Side-chain swaps in an antibody Fv designed against a Cro/Cl family regulator

The target is a Cro/Cl family transcriptional regulator from Burkholderiales.

Target sequence: MEKLLAYLNSLQKAPRQRFVERCNTSEAYLRKAISKGQRLGESLCIKVDRESGGAVRCEDLRPDVDWAYLRDAPLPQAMQEVAHG

Starting Fv, with heavy (HC) and light (LC) chains each numbered sequentially: VH: QVQLQESGPGLVKPSETLSLTCTVSGYSIGSYDLWGWIRQPPGKGLEWIGSIEYSGSTYYNPSLKTRVTISVDTSKNQFSLKLSSVTAADTAVYYCARGDFLESEVTDELYLIFDIWGQGTMVTVSS VL: QSALTQPPSASGSPGQSVTISCTGTSSDVGNLDFVSWYQQHPGKAPKLMIYEVSKRPSGVPDRFSGSKSGNTASLTVSGLQAEDEADYYCSSNAGFLTQVFGGGTKLTVL

A model of the two together, with the target as the first chain:
């Protein structure tokens, strides 16, 4: 959560507004969660990781979740076939 | 103890701007909560008008959006509502409220509850 | 605009149970996972009774309960008491952090 606070504070107002919009969340909620030590939901963690360009990783937000397993799991066969296109 | 109190004129003429202020005591408005306005015409139901968060971001009822401005003044610990071009249909009790952000355990989506309300103030739109 | 439909009235005798429904459209009802219920006594501000379908804030008696099935959320008041006579409103998101209230149900204790 310290990395998320530093990341938010590193952004100017307009880029910060775009970041939270792309995460489908609000600045006030993220700051409230940081302030109270409240855990973020897994979907929000993924969005923060993605939209920060990895500056804030899922592992930084939710170390209790086995993100490494998810990253190493094979895609379902139907999705693997689509990836050939 | 957190308290919210609405203040402003109880009578507004048609076509003018309704202007209300909510004063927050026992709690900092600079916190990371959401601050909302809800109204209730006499004998009718609740209608959410809009909300503002600490950052200045606003969320408005689409049916009112073109006439509504909500603002915050952290130095006075207040937030305000302006509703322009009023008609008799805008006659209502106006409430201010504190909104708490919650993340759904099921969907991970944000949603809002209003957990602390002001007493309400009656505003009549009449000639 | 109200996308949430409540019956205009409900009634029950002391000690009985009463259920108030809140029915939305597929876009609002499908997202009823964050439905809230507010109680309003005459001349008073609303009070939050239920949030996230079935959760009670501190201080709300457990005889108030909530549930959801399909496109309908429900508030059940068991062990009905005279002070439960009030108006009840459901609320849900209509979009990102935008709110809608149901039309309200007047609960009468007979």
């Amino acid at each position: 959560m310290e990395k998320l606070l530093a990341y938010l504070n590193s952004l100017q107002k307009a880029p910060r507004q775009r970041f939270v919009e792309r995460c489908n969340t609000s600045e006030a909620y993220l700051r409230k969660a940081i302030s109270k030590g409240q855990r973020l939901g897994e979907s929000l963690c993924i969005k923060v990781d993605r939209e920060s360009g990895g500056a804030v990783r899922c592992e930084d937000l939710r170390p209790d979740v086995d993100w490494a397993y998810l990253r190493d799991a094979p895609l379902p066969q139907a999705m693997q076939e689509v990836a050939h296109g | 103890q957190v308290q919210l109190q609405e203040s402003g004129p109880g009578l507004v003429k048609p076509s003018e701007t309704l202007s209300l202020t909510c004063t927050v005591s026992g709690y900092s408005i600079g916190s990371y909560d959401l601050w909302g306005w809800i109204r209730q015409p006499p004998g009718k139901g609740l209608e959410w008008i809009g909300s503002i968060e600490y950052s200045g971001s606003t969320y408005y009822n689409p049916s009112l959006k073109t006439r509504v401005t909500i603002s915050v003044d952290t130095s006075k610990n207040q937030f305000s509502l302006k509703l322009s071009s009023v008609t008799a249909a805008d006659t209502a009790v106006y409430y201010c409220a504190r909104g708490d952000f919650l993340e759904s355990e099921v969907t991970d989506e944000l949603y809002l509850i209003f957990d602390i309300w002001g007493q309400g103030t009656m505003v009549t739109v009449s000639s | 605009q109200s996308a949430l439909t409540q019956p205009p009235s409900a009634s029950g005798s002391p000690g009985q149970s009463v259920t108030i429904s809140c029915t939305g459209t597929s876009s609002d009802v499908g997202n009823l996972d964050f439905v809230s219920w507010y109680q309003q006594h005459p001349g008073k501000a609303p009070k939050l009774m239920i949030y996230e379908v079935s959760k009670r804030p501190s201080g709300v008696p457990d005889r108030f309960s909530g549930s959801k099935s399909g496109n309908t959320a429900s508030l059940t008041v068991s062990g009905l008491q005279a002070e439960d006579e009030a108006d009840y409103y459901c609320s849900s998101n209509a979009g990102f952090l935008t709110q809608v209230f149901g039309g309200g149900t007047k609960l009468t204790v007979l």

All structures and binding effects described here come from computational prediction and are presumably reasonable estimates, but none has been measured.

The first candidate carries HC Y59D in CDR-H2, and computed binding drops sharply. The tyrosine only grazes target S26, yet with aspartate there the model cannot place the antibody reliably. So slight a contact does not explain the loss.

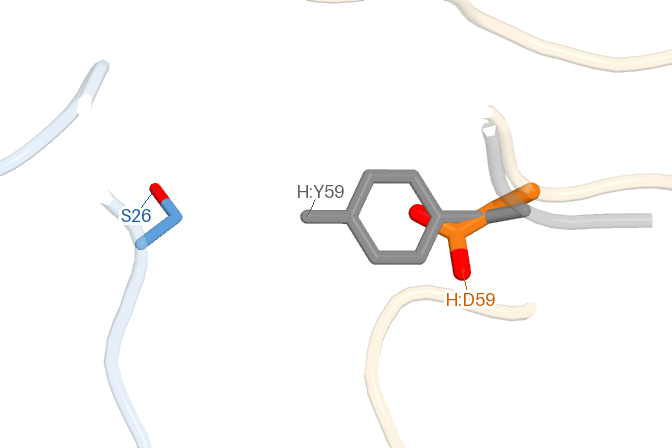
HC Y59D near target S26, with the old side chain in gray, the new one in orange and target residues in blue. These views use one predicted model apiece and draw its polar contacts as dashes; the text goes by what most predictions agree on, which may be fewer bonds.

HC L110A, in CDR-H3, underperforms the starting design in silico. Leucine rests against target T25 and Y29, whereas alanine makes no lasting contact. HC E103 also loses its hydrogen bonds to target Y29 and the G41 backbone, suggesting that bulk at 110 supports neighboring interactions.

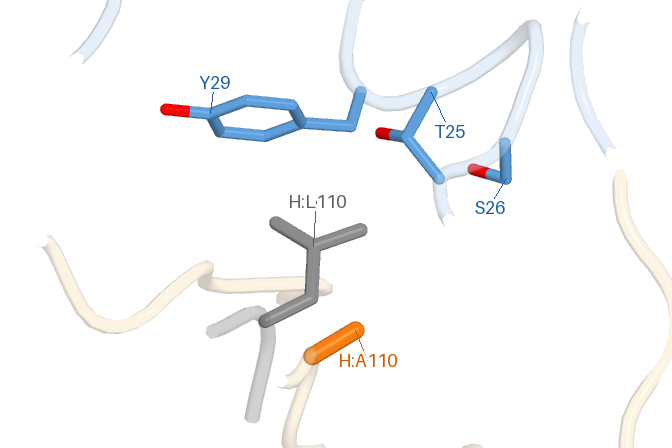
HC L110A with target T25, S26 and Y29.

The CDR-H2 swap HC E53K is strongly disfavored by the calculation. Glutamate lies against target A28 and hydrogen-bonds to its backbone, while the lysine variant has no dependable binding mode. A positive charge may be unwelcome beside a helix bearing target R31 and K32.

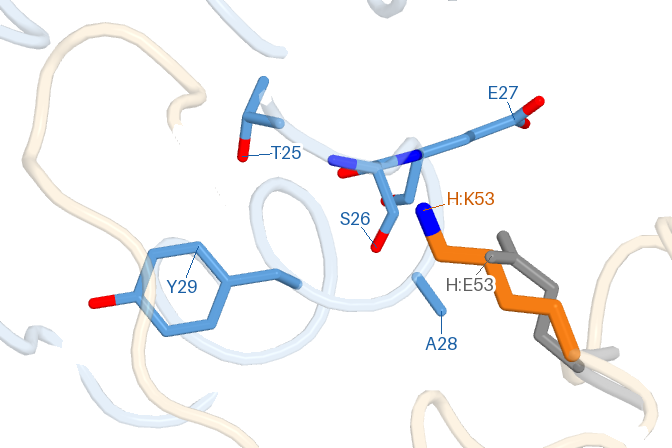
HC E53K laid onto the earlier design's pose, with target T25 through Y29.

Pairing HC S55T with LC F96Y leaves computed binding about level. In CDR-H2, threonine settles against target E27, which serine only brushed. In CDR-L3, phenylalanine contacts target N24 and T25, while tyrosine contacts E21 and N24 and hydrogen-bonds to the T25 backbone. HC Y32 loses target A28, perhaps offsetting these gains. The starting design remains the current lead.

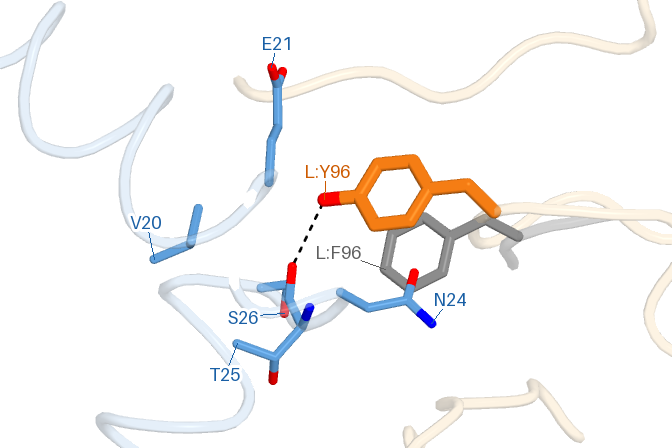
LC F96Y with target E21, N24, T25 and nearby residues.

HC E109G, in CDR-H3, is predicted to stabilize the complex. The glutamate has no persistent target contact and glycine only skims target N24, so the benefit appears indirect. Neighboring HC D108 gives up a hydrogen bond to the target S43 backbone, but escapes the like charge of target E42 and forms a salt bridge with K47. Glycine's flexibility or the removal of a charge may permit this adjustment. This candidate becomes the current lead.

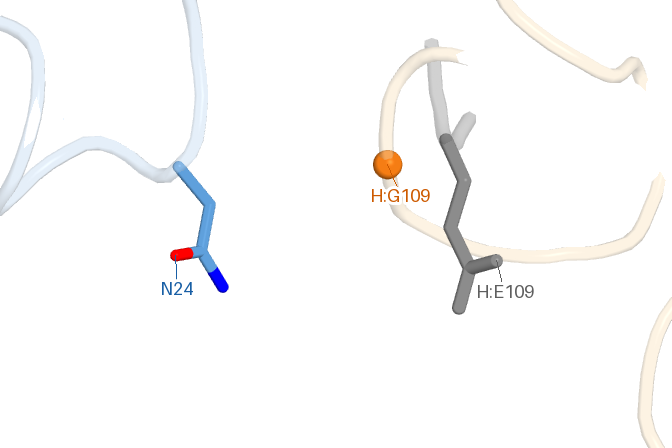
HC E109G beside target N24.

With HC E103W in CDR-H3, computed binding goes down. Glutamate lies against target Y29 and hydrogen-bonds to both that residue and the G41 backbone. Tryptophan trades all of this for contact with target L44, apparently a poor exchange.

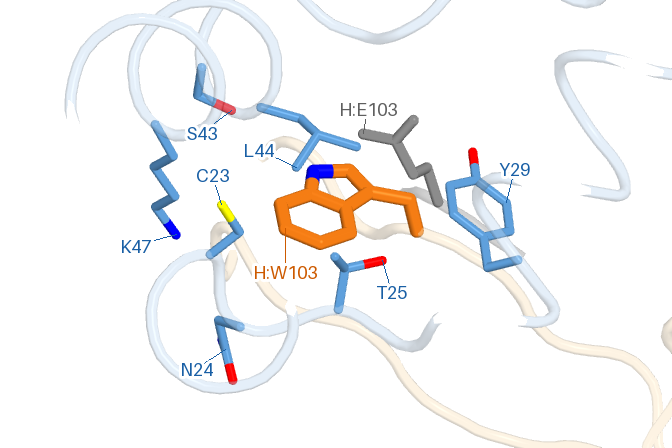
HC E103W with target Y29, L44 and surrounding residues.

The combination of HC Y32F and HC L110S underperforms the current lead by a wide margin in silico. Y32, in CDR-H1, lies along target A28, R31, K32 and S35, and L110 covers T25 and Y29. The variant, lacking one hydroxyl and much nonpolar bulk, cannot be placed with confidence. Serine plausibly shares alanine's shortcoming, but the two effects cannot be separated.

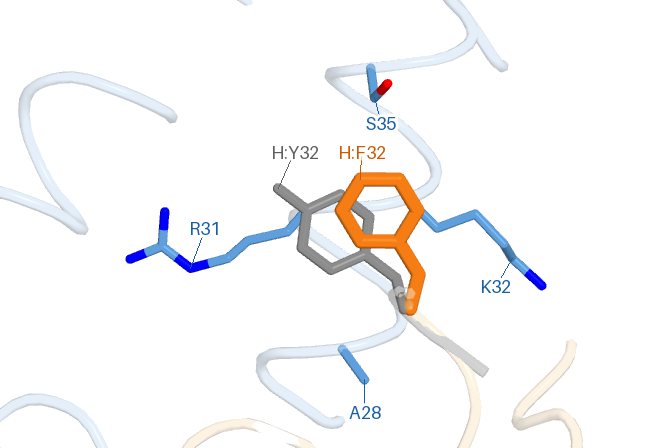
HC Y32F with target A28, R31, K32 and S35.

HC D108L is predicted to destabilize the complex severely. This CDR-H3 aspartate hydrogen-bonds to target S43 and pairs with the positive charge of K47. Leucine still touches S43 but can make neither polar interaction, which probably accounts for the decline. HC Y54 also loses contact with target R31.

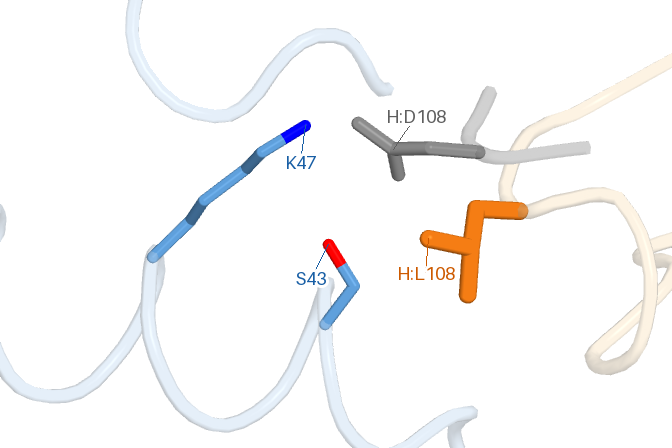
HC D108L with target S43 and K47.

The calculation disfavors HC L110T. Threonine keeps leucine's contacts with target T25 and Y29 and adds a hydrogen bond to the N24 backbone, while HC F101 loses target A28. The new bond evidently does not compensate, perhaps because a short, polar side chain covers this patch less well.

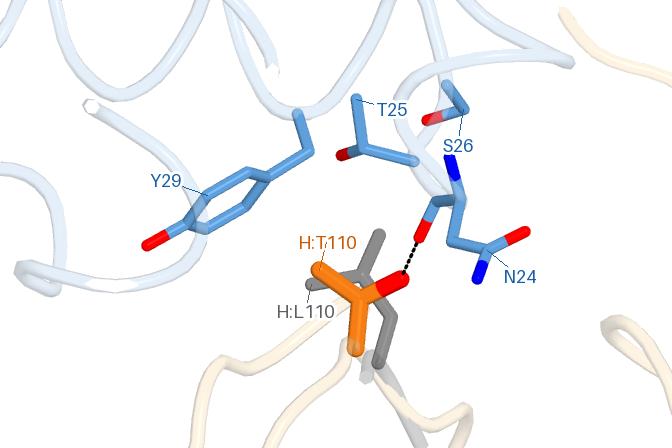
HC L110T with target N24, T25, S26 and Y29.

Together, HC L102E and LC F96Y outperform the current lead in silico. At 102 in CDR-H3, a leucine with no regular target contact gives way to a glutamate that forms a salt bridge with target K32. LC 96, previously touching just N24, adds target E21 and a hydrogen bond to the T25 backbone. Elsewhere, HC D108 gains a hydrogen bond to target N24, while HC Y54 and F101 lose R31 and A28, respectively. The salt bridge is an appealing explanation, but neither swap is tested alone. Both are carried forward.

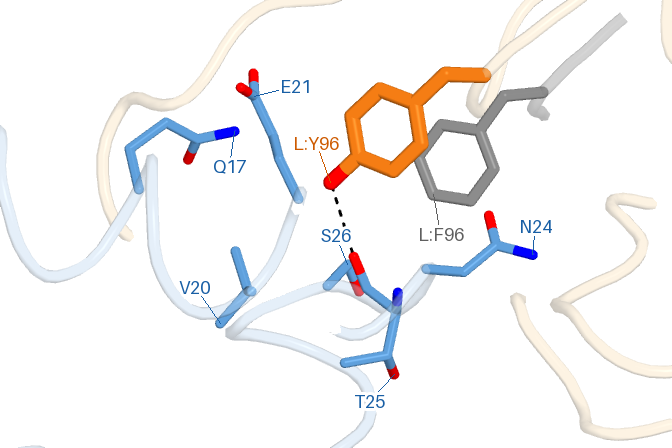
LC F96Y with target Q17, E21, N24, T25 and their neighbors.

LC N93R makes no appreciable difference to computed binding and is not retained. Neither asparagine nor arginine engages the target consistently from this CDR-L3 position, so the added charge seems to find no partner.

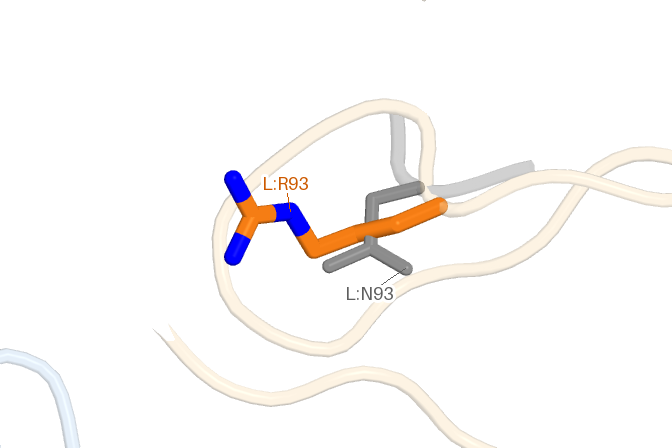
LC N93R, with no target residue close enough to be drawn.

HC E102S with HC E103L is neither favored nor disfavored by the calculation. Serine gives up the salt bridge to target K32 and only grazes Y29. Leucine loses the hydrogen bonds to target Y29 and G41, instead lying against Y29, K32, K36 and Q38. The antibody shifts, letting HC D33 pair with target K32 and HC Y54 hydrogen-bond to E27, which may compensate. The current lead keeps both glutamates.

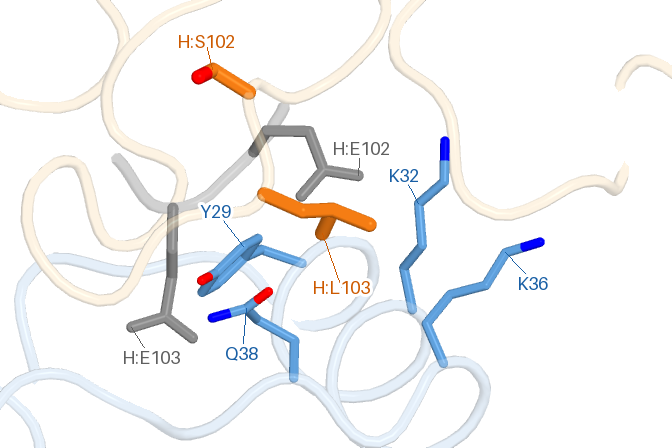
HC E103L and E102S with target Y29, K32, K36 and Q38, the old binder laid onto the new pose.

Computed binding falls when HC L110I accompanies the reversion LC Y96F. Isoleucine holds target T25 and Y29 but loses S26. Phenylalanine touches target N24 and T25, but loses E21 and, having no hydroxyl, the hydrogen bond to the T25 backbone. Either swap could be responsible.

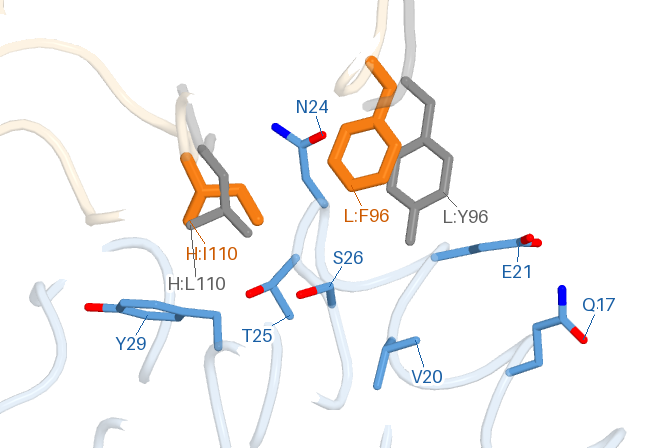
HC L110I and LC Y96F with target E21, N24, T25, S26, Y29 and nearby residues.

HC E53N is heavily disfavored by the calculation. Glutamate contacts target A28 and its backbone, whereas the shorter, neutral asparagine leaves the complex without a credible arrangement. An unwelcome positive charge therefore cannot be the only way to upset this position.

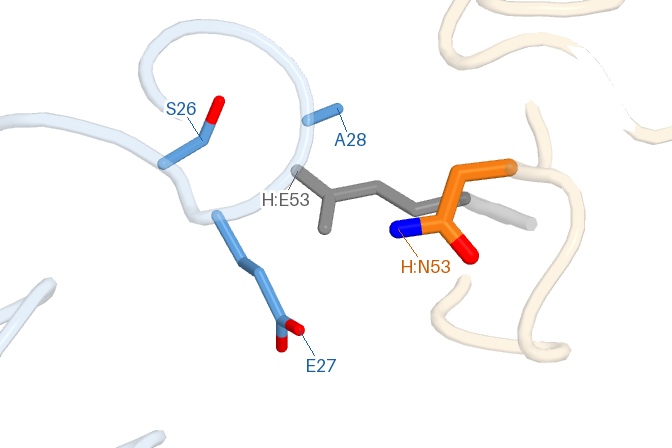
HC E53N with target S26, E27 and A28.

A candidate bearing HC E53Y and HC F101L performs on par with the current lead in silico. Tyrosine loses the hydrogen bond to target A28 but spreads over E27 and A28. At 101 in CDR-H3, leucine loses contact with target S26 but preserves the main-chain hydrogen bond to K32. In this pairing, then, position 53 needs no negative charge, and the ring's packing may stand in for glutamate. Neither swap is kept.

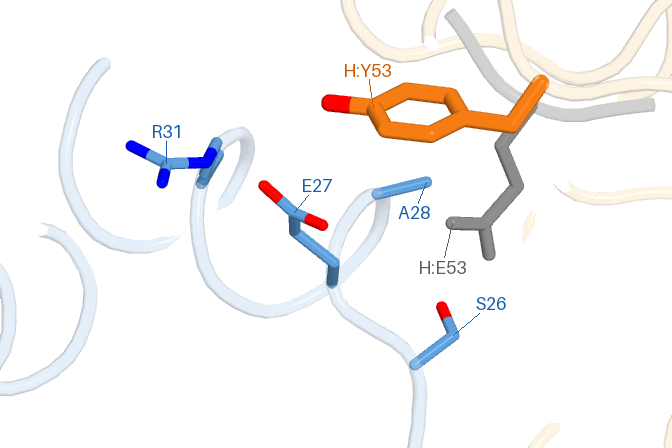
HC E53Y with target S26, E27, A28 and R31.

HC S55T combined with HC L110M raises computed binding. Where serine just brushed target K13 and E27, threonine rests on E27 and hydrogen-bonds to K13 through its own backbone. Methionine loses target S26 but stays on T25 and Y29, and HC Y54, F101 and D108 gain packing against target A28, T25 and S43, respectively. The improved fit may outweigh the loss of HC E53's hydrogen bond to target A28 and of the bonds from HC D100 and F101 to K32. Credit cannot be divided between the swaps, and both enter the current lead.

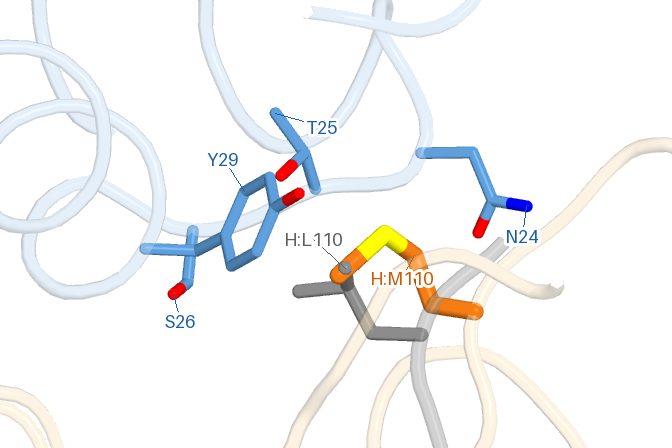
HC L110M with target N24, T25, S26 and Y29.

HC D108E together with LC L97R is predicted to destabilize the complex. The longer glutamate retains the salt bridge to target K47 but loses both the hydrogen bond and the packing with S43. In CDR-L3, arginine contacts target S26 and hydrogen-bonds to the T25 backbone, where leucine hardly reached either, while HC M110 loses T25. Aspartate's length may suit its site better, although the arginine could also be at fault.

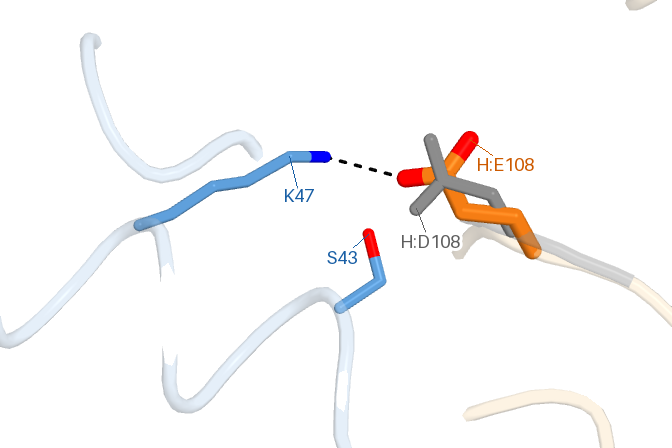
HC D108E with target S43 and K47.

The best design overall carries HC S55T, L102E, E109G and L110M with LC F96Y. It far outperforms the starting Fv in silico, and its interface is modelled with confidence.

Final sequence: VH: QVQLQESGPGLVKPSETLSLTCTVSGYSIGSYDLWGWIRQPPGKGLEWIGSIEYTGSTYYNPSLKTRVTISVDTSKNQFSLKLSSVTAADTAVYYCARGDFEESEVTDGMYLIFDIWGQGTMVTVSS VL: QSALTQPPSASGSPGQSVTISCTGTSSDVGNLDFVSWYQQHPGKAPKLMIYEVSKRPSGVPDRFSGSKSGNTASLTVSGLQAEDEADYYCSSNAGYLTQVFGGGTKLTVL

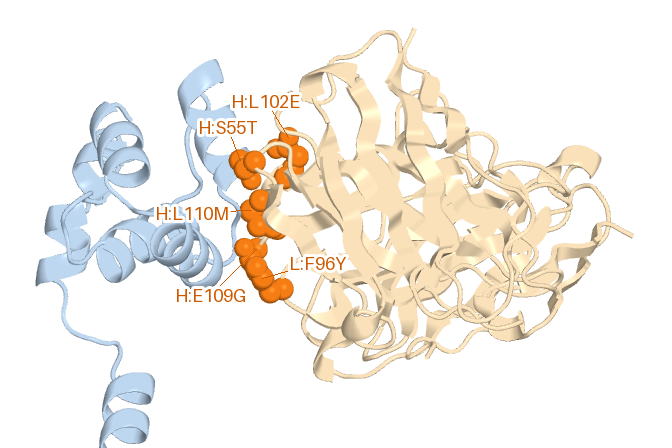
The whole final complex, with the target in pale blue, the binder in pale orange and side chains that differ from the start as orange spheres.

For this target, the predictions favor a nonpolar core in CDR-H3 flanked by well-placed acids. HC F101 and a leucine or methionine at HC 110 cover target T25 and Y29. HC D108 serves target S43 and K47, helped by glycine at HC 109, while HC E102 pairs with K32 and HC E103 hydrogen-bonds to Y29 and the G41 backbone. Those two glutamates are replaceable together, but with a shifted pose and no gain. Around this core, HC Y32 lies along target R31, K32 and S35, HC E53 and T55 meet the S26 to A28 stretch, and LC Y96 offers a ring to E21 and N24 and hydrogen bonds to Q17 and the T25 backbone. The predictions argue against small side chains at HC 110, leucine at HC 108, tryptophan at HC 103, lysine or asparagine at HC 53, and aspartate in place of HC Y59.